# Mutating a minibinder against an intradiol dioxygenase domain

The target surface considered here begins with an N-terminal strand and the proline-containing loop that follows it. Beside these lie a patch of aromatic side chains, an acidic loop and part of a helix. The surface belongs to an intradiol ring-cleavage dioxygenase domain-containing protein from the Bacteroidota/Chlorobiota group, and the binder is an 83-residue miniprotein. Every structure and binding effect below is a computed estimate, and none has been measured.

Target sequence: MSITESQDLPPSGKPPAAISWMTKLVSDDEAGEPLIVTGTVYAPDGKKPLEGVVMYVYQTDASGVYNRTDRSWQRPRLRGWVKTDAGGRYEIHTIKPGSYPGSKNPAHIHATVTLPGGVERWIDEFLFDGDPFLSEMDRAQANEGDFSNVMRIHRGVDGILRCVRNIKLNAK

Starting binder sequence: MKVTLIVTREGDELRVRALVGDELRDIEPIDIFKRNGRLTLEISDAEFNRVVGVNVADYEITVTSSRRDGDTLFIDLDLRRLN

Here is the predicted structure of the unmutated complex.
Amino acid sequence: MSITESQDLPPSGKPPAAISWMTKLVSDDEAGEPLIVTGTVYAPDGKKPLEGVVMYVYQTDASGVYNRTDRSWQRPRLRGWVKTDAGGRYEIHTIKPGSYPGSKNPAHIHATVTLPGGVERWIDEFLFDGDPFLSEMDRAQANEGDFSNVMRIHRGVDGILRCVRNIKLNAK
Amino acid sequence: MKVTLIVTREGDELRVRALVGDELRDIEPIDIFKRNGRLTLEISDAEFNRVVGVNVADYEITVTSSRRDGDTLFIDLDLRRLN
Repeated sequence: MSITESQDLPPSGKPPAAISWMTKLVSDDEAGEPLIVTGTVYAPDGKKPLEGVVMYVYQTDASGVYNRTDRSWQRPRLRGWVKTDAGGRYEIHTIKPGSYPGSKNPAHIHATVTLPGGVERWIDEFLFDGDPFLSEMDRAQANEGDFSNVMRIHRGVDGILRCVRNIKLNAK
Repeated sequence: MKVTLIVTREGDELRVRALVGDELRDIEPIDIFKRNGRLTLEISDAEFNRVVGVNVADYEITVTSSRRDGDTLFIDLDLRRLN
């Protein structure tokens, strides 16, 4: 059963003291398809890039598992933090996450954002266009402008998957 | 019947409990995520039945209110028995 509500309580802990605009969630020997997610975080007007926004991200491994010792979604092995640069940019090096085993949920990356001096809050999860488990509403959003959370996947000549998500923050 | 879900951030984790009457019981969601601007707790029917002591098939379950107090989120549920 699903219980939904508009209040927010993000699961992330304390970020590291030093946070770069780029992070790597995986070691070089992590199983799965290498993936680079990039983008720019914008103010609510969708035009002004925002520097210093901290984003916490976490995901499953290629098998759809967060942690192999207790399988808890709350102790993800693949997690990290980025802080947007002067141009509002971020970059995440990871692998394409697996869907939960025996589930029809699409593959996804969970995220929160924290503005300088602000409170941490959830943003919509990162989704992948072409995922067979996407709802029709999510598939429609893949083509609905510059701020969709449903990302197109492109394989580069180096064999690495690349996705772009630009994020427009909600007005507070 | 009223049940309150209590979501507490404890360090890097969320702990979820259900207040049933005056008794506080641990409850384990399958997942917590945000989609379409709303926080969603996925709880199996079996886990909810076990912790709350009901059969969810016999009830209509609605969120009646919620509030956040620091690191704790309170979600009030109304369970109305179906005829």

Each mutant is compared with its parent, the best design so far. The first parent is the starting binder, which has no reliably predicted position on the target.

## N36H, R38L and L39F

The interaction made by the N36H, R38L, L39F mutant is predicted to keep roughly the strength of the parent, which stays in place. The mutant does acquire a defined binding mode. Binder His36, in a loop, lies against target Met137 and hydrogen-bonds to Asp138. In the binder's fifth strand, Leu38 rests on target Thr4, while Phe39 pairs its backbone with target Glu5 and contacts Gln7, Asp8, Leu9 and Trp122. A plausible set of contacts need not bring a predicted gain.

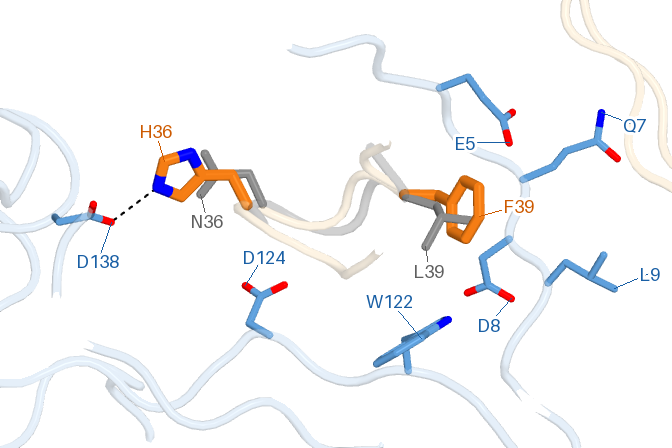
L39F and N36H near target Glu5, Trp122 and Asp138, with old side chains in gray, new ones in orange and target residues in blue. The close-ups each come from a single predicted structure, whose polar contacts are dashed; the description keeps to bonds found in a majority of the models.

## L5K, R9Q and L14F

The computed binding call for L5K, R9Q and L14F is a loss. The mutations lie in the binder's first two strands, and neither mutant nor parent docks reliably, so contacts cannot explain the difference.

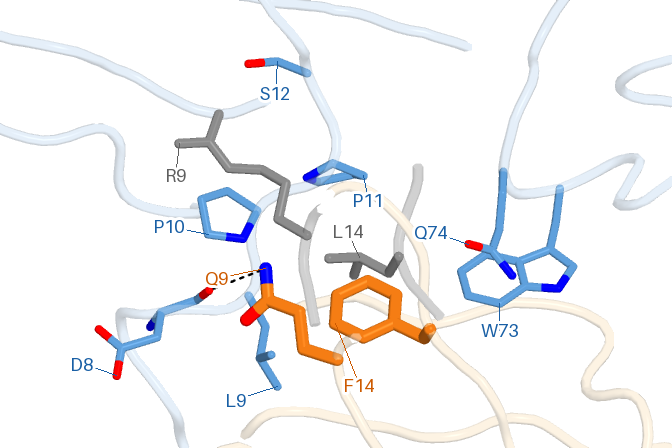
L14F and R9Q near target Leu9, Pro10, Pro11, Ser12 and Trp73.

## L14F, R35K and D45V

Swapping in L14F, R35K and D45V is expected to leave a weaker binder. These mutations enlarge a side chain in the second strand, keep a positive charge in the fourth and remove a negative one from the helix. Again there is no dependable complex to interpret.

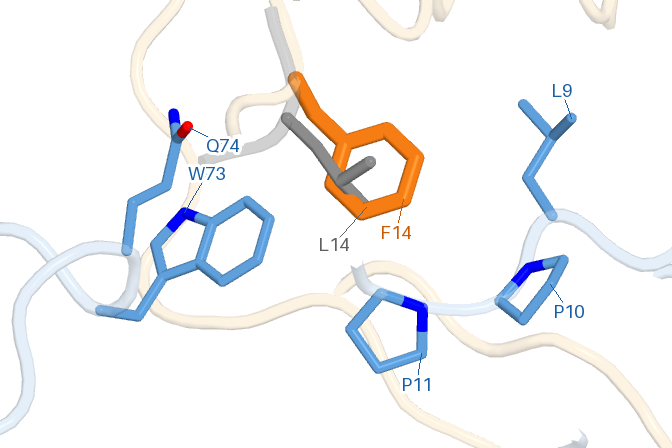
L14F near target Leu9, Pro11, Trp73 and Gln74.

## V56Y, V63N and L73Q

When V56Y, V63N and L73Q are introduced, the modelled complex is weaker. Tyr56 adds bulk to a binder loop, while Asn63 and Gln73 replace hydrophobic residues in the sixth and seventh strands with amides. Such changes can destabilize a small fold, but with the binder's placement uncertain, the cause is unknown.

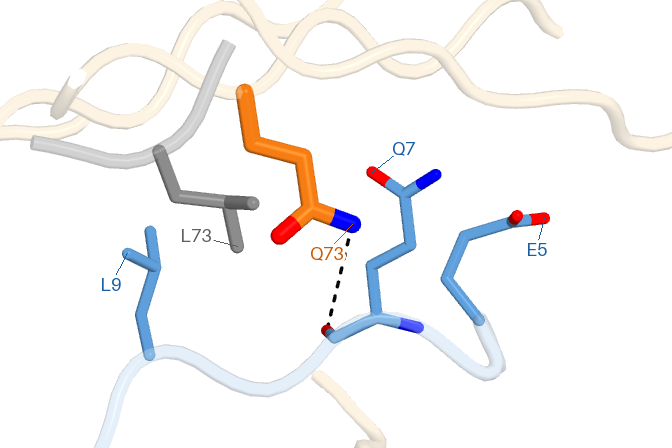
L73Q near target Glu5, Gln7 and Leu9.

## L14Y, L41I and D45E

For L14Y, L41I and D45E, predicted binding is about flat, and the starting design remains the parent. This mutant does settle on the target. Binder Tyr14 lies against target Leu9 and Trp73, hydrogen-bonds to the Leu9 backbone, and uses its own backbone to bond to Gln74. Binder Ile41 pairs with the main chain of target Ile3, whereas Glu45, in the binder's helix, finds no lasting partner.

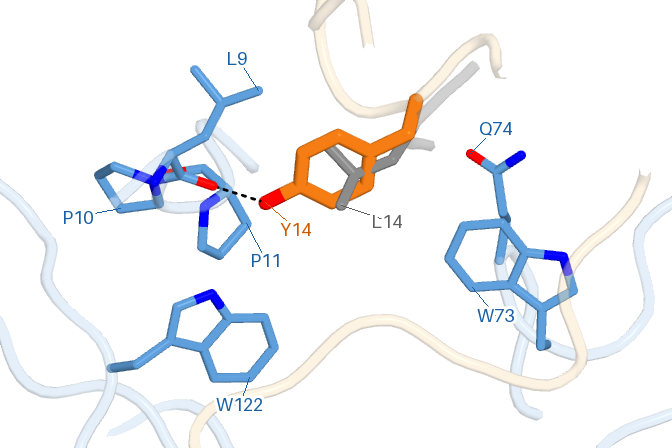
L14Y near target Leu9, Trp73 and Gln74.

## F33A, N36H and L39F

The F33A, N36H, L39F mutant is predicted to gain strength over the parent, and it becomes the new parent. The binder now has a defined position. Its His36 contacts target Met137 and hydrogen-bonds to Asp138, and its Phe39 pairs with the Glu5 backbone while resting on Asp8 and Trp122. Ala33, in the binder's fourth strand, only grazes target His110 and Glu125.

N36H and L39F made no clear difference when accompanied by R38L. Removing the large ring at position 33 may let the binder sit closer, but the two mutants also differ at position 38, so F33A cannot take sole credit.

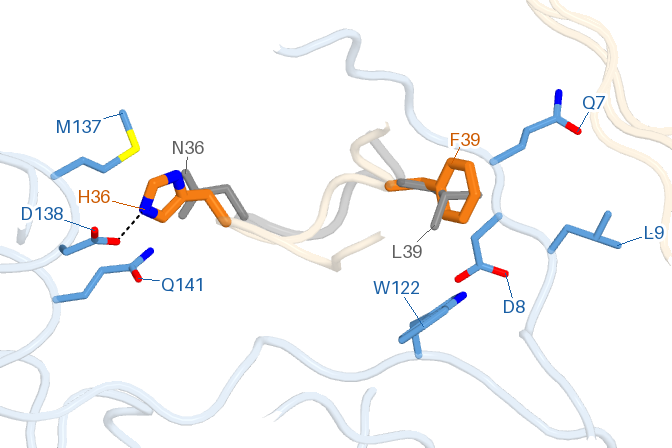
L39F and N36H near target Asp8, Trp122, Met137 and Asp138.

## I32V, F39E and F48M

The predicted result for I32V, F39E and F48M is a loss, and the mutant has no reliable placement. In the parent, binder Ile32 contacts target Trp73 and Trp122, Phe39 contacts Asp8 and Trp122, and Phe48 reaches from the helix to Met1. All three mutations reduce hydrophobic surface. Glu39 would also bring a negative charge near target Asp8, which may add repulsion.

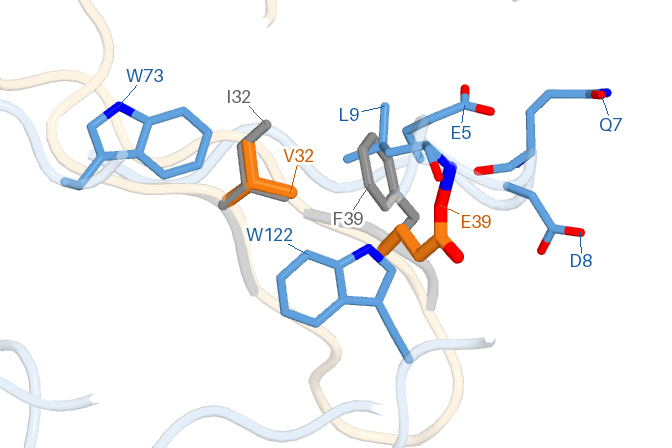
F39E and I32V near target Asp8, Trp73 and Trp122.

## V7A, E13S and I43L

Introducing V7A, E13S and I43L is expected to make a much weaker binder, again without a settled position. In the parent, binder Val7 rests on target Leu9, Glu13 forms a salt bridge with Arg75, and Ile43 pairs with the Met1 backbone. Alanine offers less surface, serine cannot form the salt bridge, and leucine changes the side-chain branching. Their separate costs are unknown.

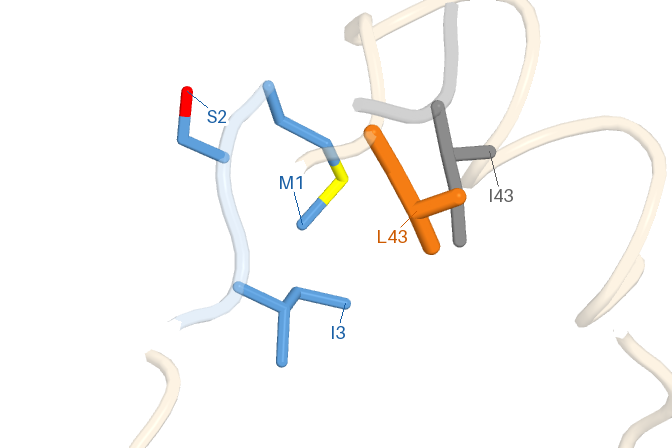
I43L near target Met1, Ser2 and Ile3, with the mutant superimposed on the parent's pose.

## R9Y, F39L and R67H

With R9Y, F39L and R67H, the complex is predicted to be weaker, and its geometry becomes uncertain. The parent's Arg9 contacts target Leu9 and hydrogen-bonds to Ser12, while its Arg67 only brushes Gln7. Losing Arg9 or the Phe39 ring beside target Trp122 therefore seems likelier to matter than losing Arg67.

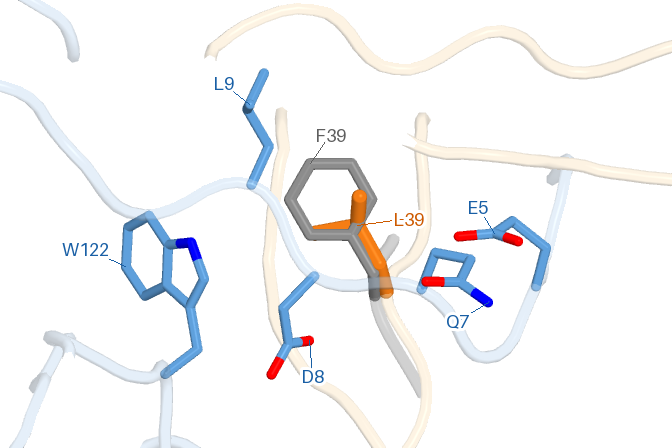
F39L near target Glu5, Asp8 and Trp122.

## R9N, E13M and I43F

For R9N, E13M and I43F, computed binding is sharply up, and this mutant becomes the parent. Binder Asn9 keeps the contact with target Leu9 and hydrogen-bonds to the backbone of Pro10 and Ser12. A short amide seems well suited to reading the main chain of this loop. Binder Met13 trades the salt bridge for packing against target Gln74 and Arg75, so that charge pair is dispensable here. Phe43 keeps the backbone bond to target Met1 and adds side-chain contact with it.

Other hydrogen bonds shift too. Binder His36 gains a backbone bond to target Asp124, Glu42 switches from Ser2 to Asn105, and Asp31 loses its bond to His108. The gain belongs to the combination.

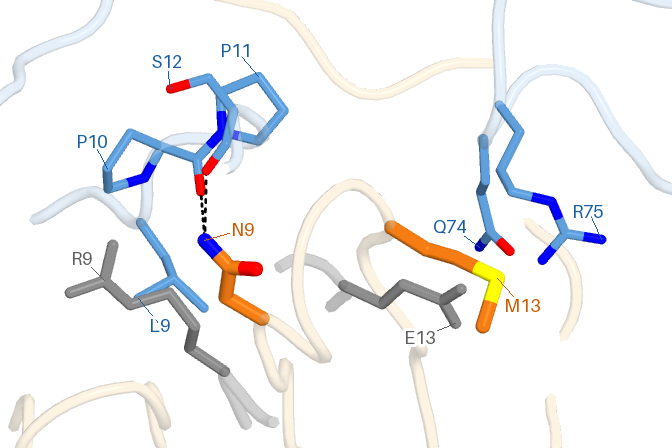
R9N and E13M near target Pro10, Ser12, Gln74 and Arg75.

## D12N, F39W and E42S

The interaction made by the D12N, F39W, E42S mutant is predicted to lose a great deal of strength, and no dependable complex emerges. Binder Asn12 lacks the charge with which Asp12 pairs with target Arg79. Ser42 may be too short to reach target Asn105 as Glu42 does, and Trp39 may be too large for the space beside Asp8 and Trp122.

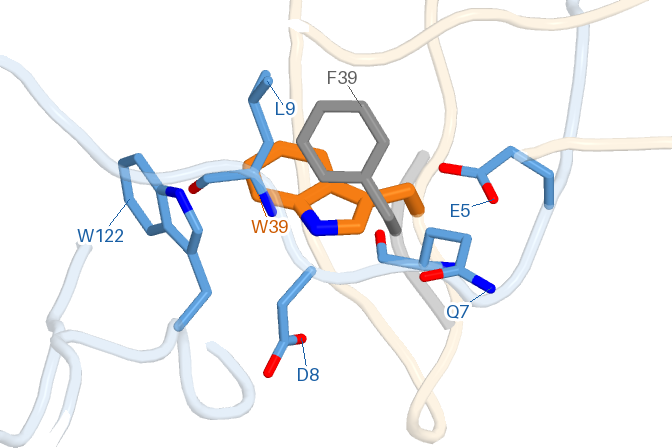
F39W near target Glu5, Asp8 and Trp122.

## N9R, F39L and S66A

The modelled call for N9R, F39L and S66A is a loss. Binder Arg9 adds contact with target Pro11 and still bonds to the Ser12 backbone, but the bond to Pro10 is gone. Leu39 keeps its backbone pairing and touches target Trp122, yet no longer reaches Asp8. Ala66, in the sixth strand, merely rests on target Glu5, where Ser66 hydrogen-bonds to Glu5 and Gln7. Binder Ile32 also loses contact with Trp122. Several modest losses probably add up.

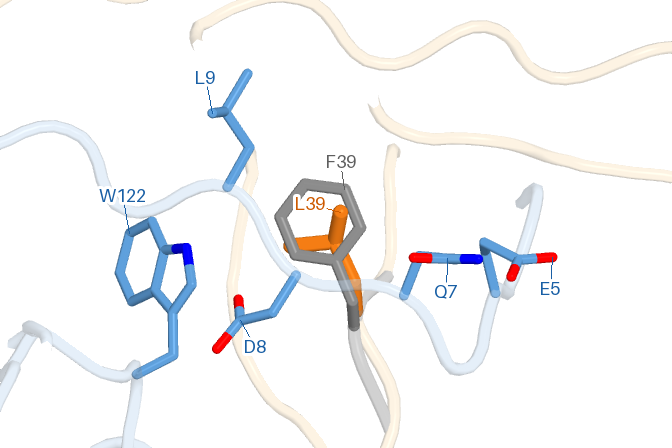
F39L near target Glu5, Asp8, Leu9 and Trp122.

## V7A, I30Y and R38K

Swapping in V7A, I30Y and R38K is predicted to leave a far weaker binder. Binder Ala7 scarcely reaches target Leu9, which Val7 covers. Lys38 still lies on target Thr4, but loses arginine's hydrogen bond to it and the contact with Glu5. Tyr30 packs against target Tyr100, which Ile30 only grazes, but the binder's Asn9 loses its bond to the Pro10 backbone. Both mutants containing V7A fare very poorly, suggesting, without proof, that covering Leu9 matters.

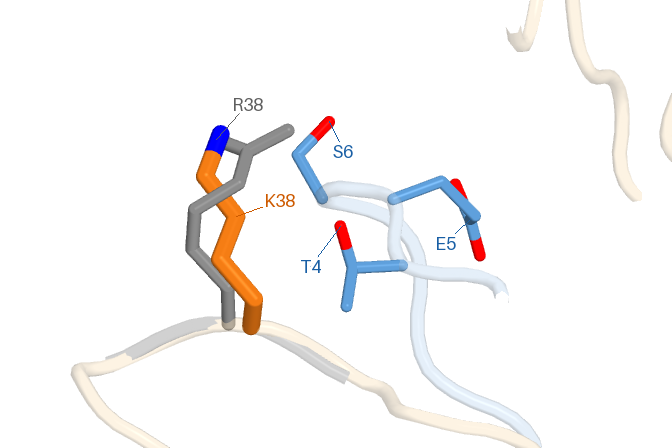
R38K near target Thr4, Glu5 and Ser6.

## N9Y, G11L and M13S

When N9Y, G11L and M13S are introduced, the computed complex is much weaker. Binder Tyr9 bonds to target Ser12 but gives up the Leu9 contact and the bond to Pro10. Ser13 touches target Gln74 without reaching Arg75. Leu11 makes only a glancing contact with Arg75, in place of glycine's light contacts with Pro11 through Gly13, and it may restrict the binder's turn.

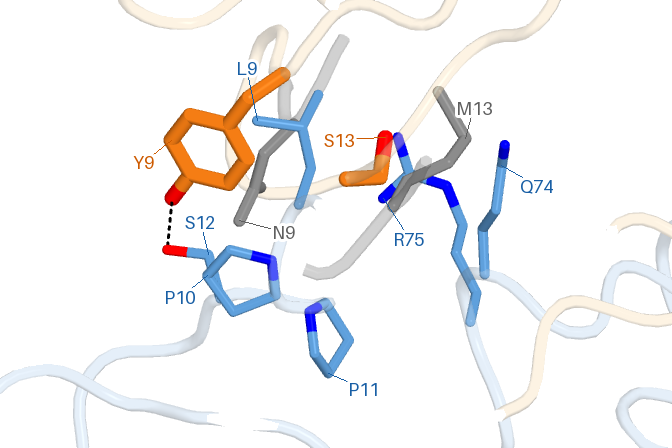
N9Y and M13S near target Leu9, Pro10, Ser12, Gln74 and Arg75.

## R38L, T40V and E42Q

With R38L, T40V and E42Q, predicted binding is up, and the mutant replaces its parent. All three lie in the binder's fifth strand. Leu38 keeps contact with target Thr4 but gives up the hydrogen bond and the Glu5 contact. Val40 only skims target Ser2 through Thr4, whereas Thr40 rests on Thr4. Gln42 preserves the hydrogen bond to target Asn105.

These contacts do not explain the gain. Binder Arg35 now lies against target Glu125, but it does so in some losing mutants too. A less charged strand may be easier to bury against the target.

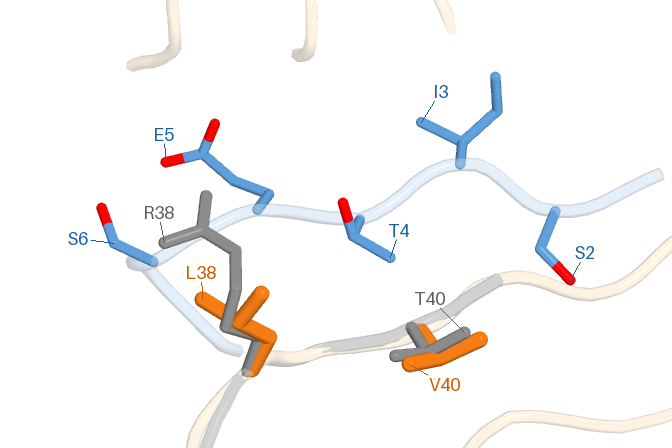
R38L and T40V near target Ser2, Ile3, Thr4 and Glu5.

## A33P, F39R and G70A

The A33P, F39R, G70A mutant is predicted to fall far below the parent and cannot be placed reliably. Proline removes a backbone hydrogen-bond donor from the binder's fourth strand. Arg39 puts a flexible, charged side chain where the ring meets target Asp8 and Trp122, and Ala70 may stiffen a binder loop near Leu9. Any of these could contribute.

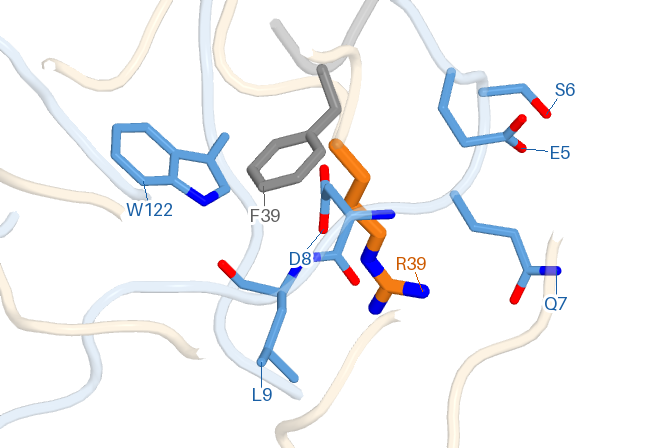
F39R near target Glu5, Asp8 and Trp122, with the mutant superimposed on the parent's pose.

## A33E, H36N and F43W

The computed call for A33E, H36N and F43W is a large loss. Binder Glu33 sits close to target Glu125, where like charges probably repel. Asn36 keeps the backbone bond to target Asp124 and the Met137 contact, but loses histidine's bond to Asp138. Trp43 adds contact with target Ile3. Elsewhere, binder Arg35 gains a salt bridge to Asp138, while Asp12 loses its bridge to Arg79 and Pro29 and Ile30 leave Trp73 and Tyr100, respectively.

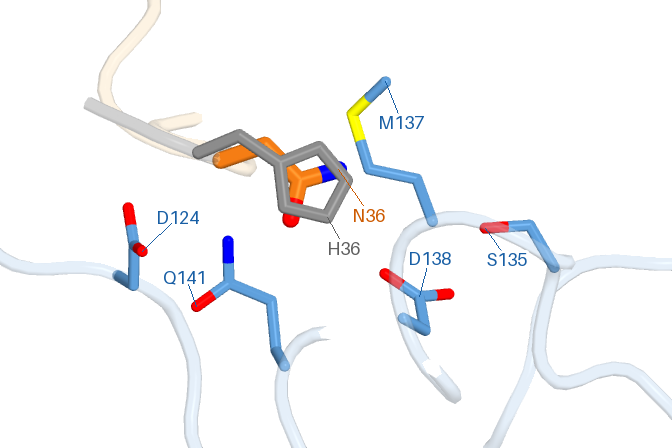
H36N near target Asp124, Met137 and Asp138.

## The resulting binder

The best design is the parent established by R38L, T40V and E42Q, which also carries F33A, N36H, L39F, R9N, E13M and I43F. It is predicted to bind far better than the starting design, through a confidently modelled interface.

Final binder sequence: MKVTLIVTNEGDMLRVRALVGDELRDIEPIDIAKRHGLFVLQFSDAEFNRVVGVNVADYEITVTSSRRDGDTLFIDLDLRRLN

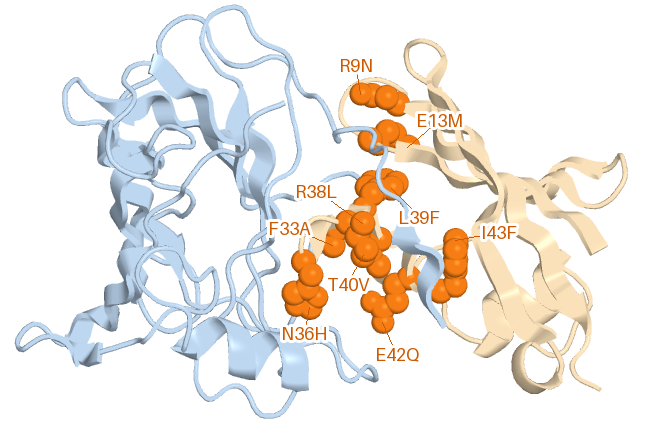
The whole final complex, with the target in pale blue, the binder in pale orange and side chains that differ from the start as orange spheres.

## What the target favors

The predictions favor a binder strand that pairs with the target's N-terminus, with binder residues 39, 41 and 43 bonding to the backbone of Glu5, Ile3 and Met1. Phenylalanine suits positions 39 and 43, and uncharged residues suit 38, 40 and 42. Hydrophobic binder residues, including Val7, Leu14 and Leu73, surround target Leu9, while Pro29, Ile30 and Ile32 cover Trp73 and Tyr100, and Met13 rests on Gln74.

The favored polar contacts run from binder Asn9 to the target's Pro10 backbone, Ser66 to Glu5 and Gln7, Gln42 to Asn105, and His36 to Asp138. Salt bridges join binder Asp12, Lys34 and Arg35 to target Arg79, Asp8 and Glu125, respectively.

The predictions argue against replacing Phe39 with leucine, tryptophan or a charged residue, shrinking Val7, or putting tyrosine at position 9 or serine at 13. Position 33 appears best kept small, avoiding proline and any negative charge beside target Glu125. Because every mutant changes several residues at once, these preferences remain inferences from combinations.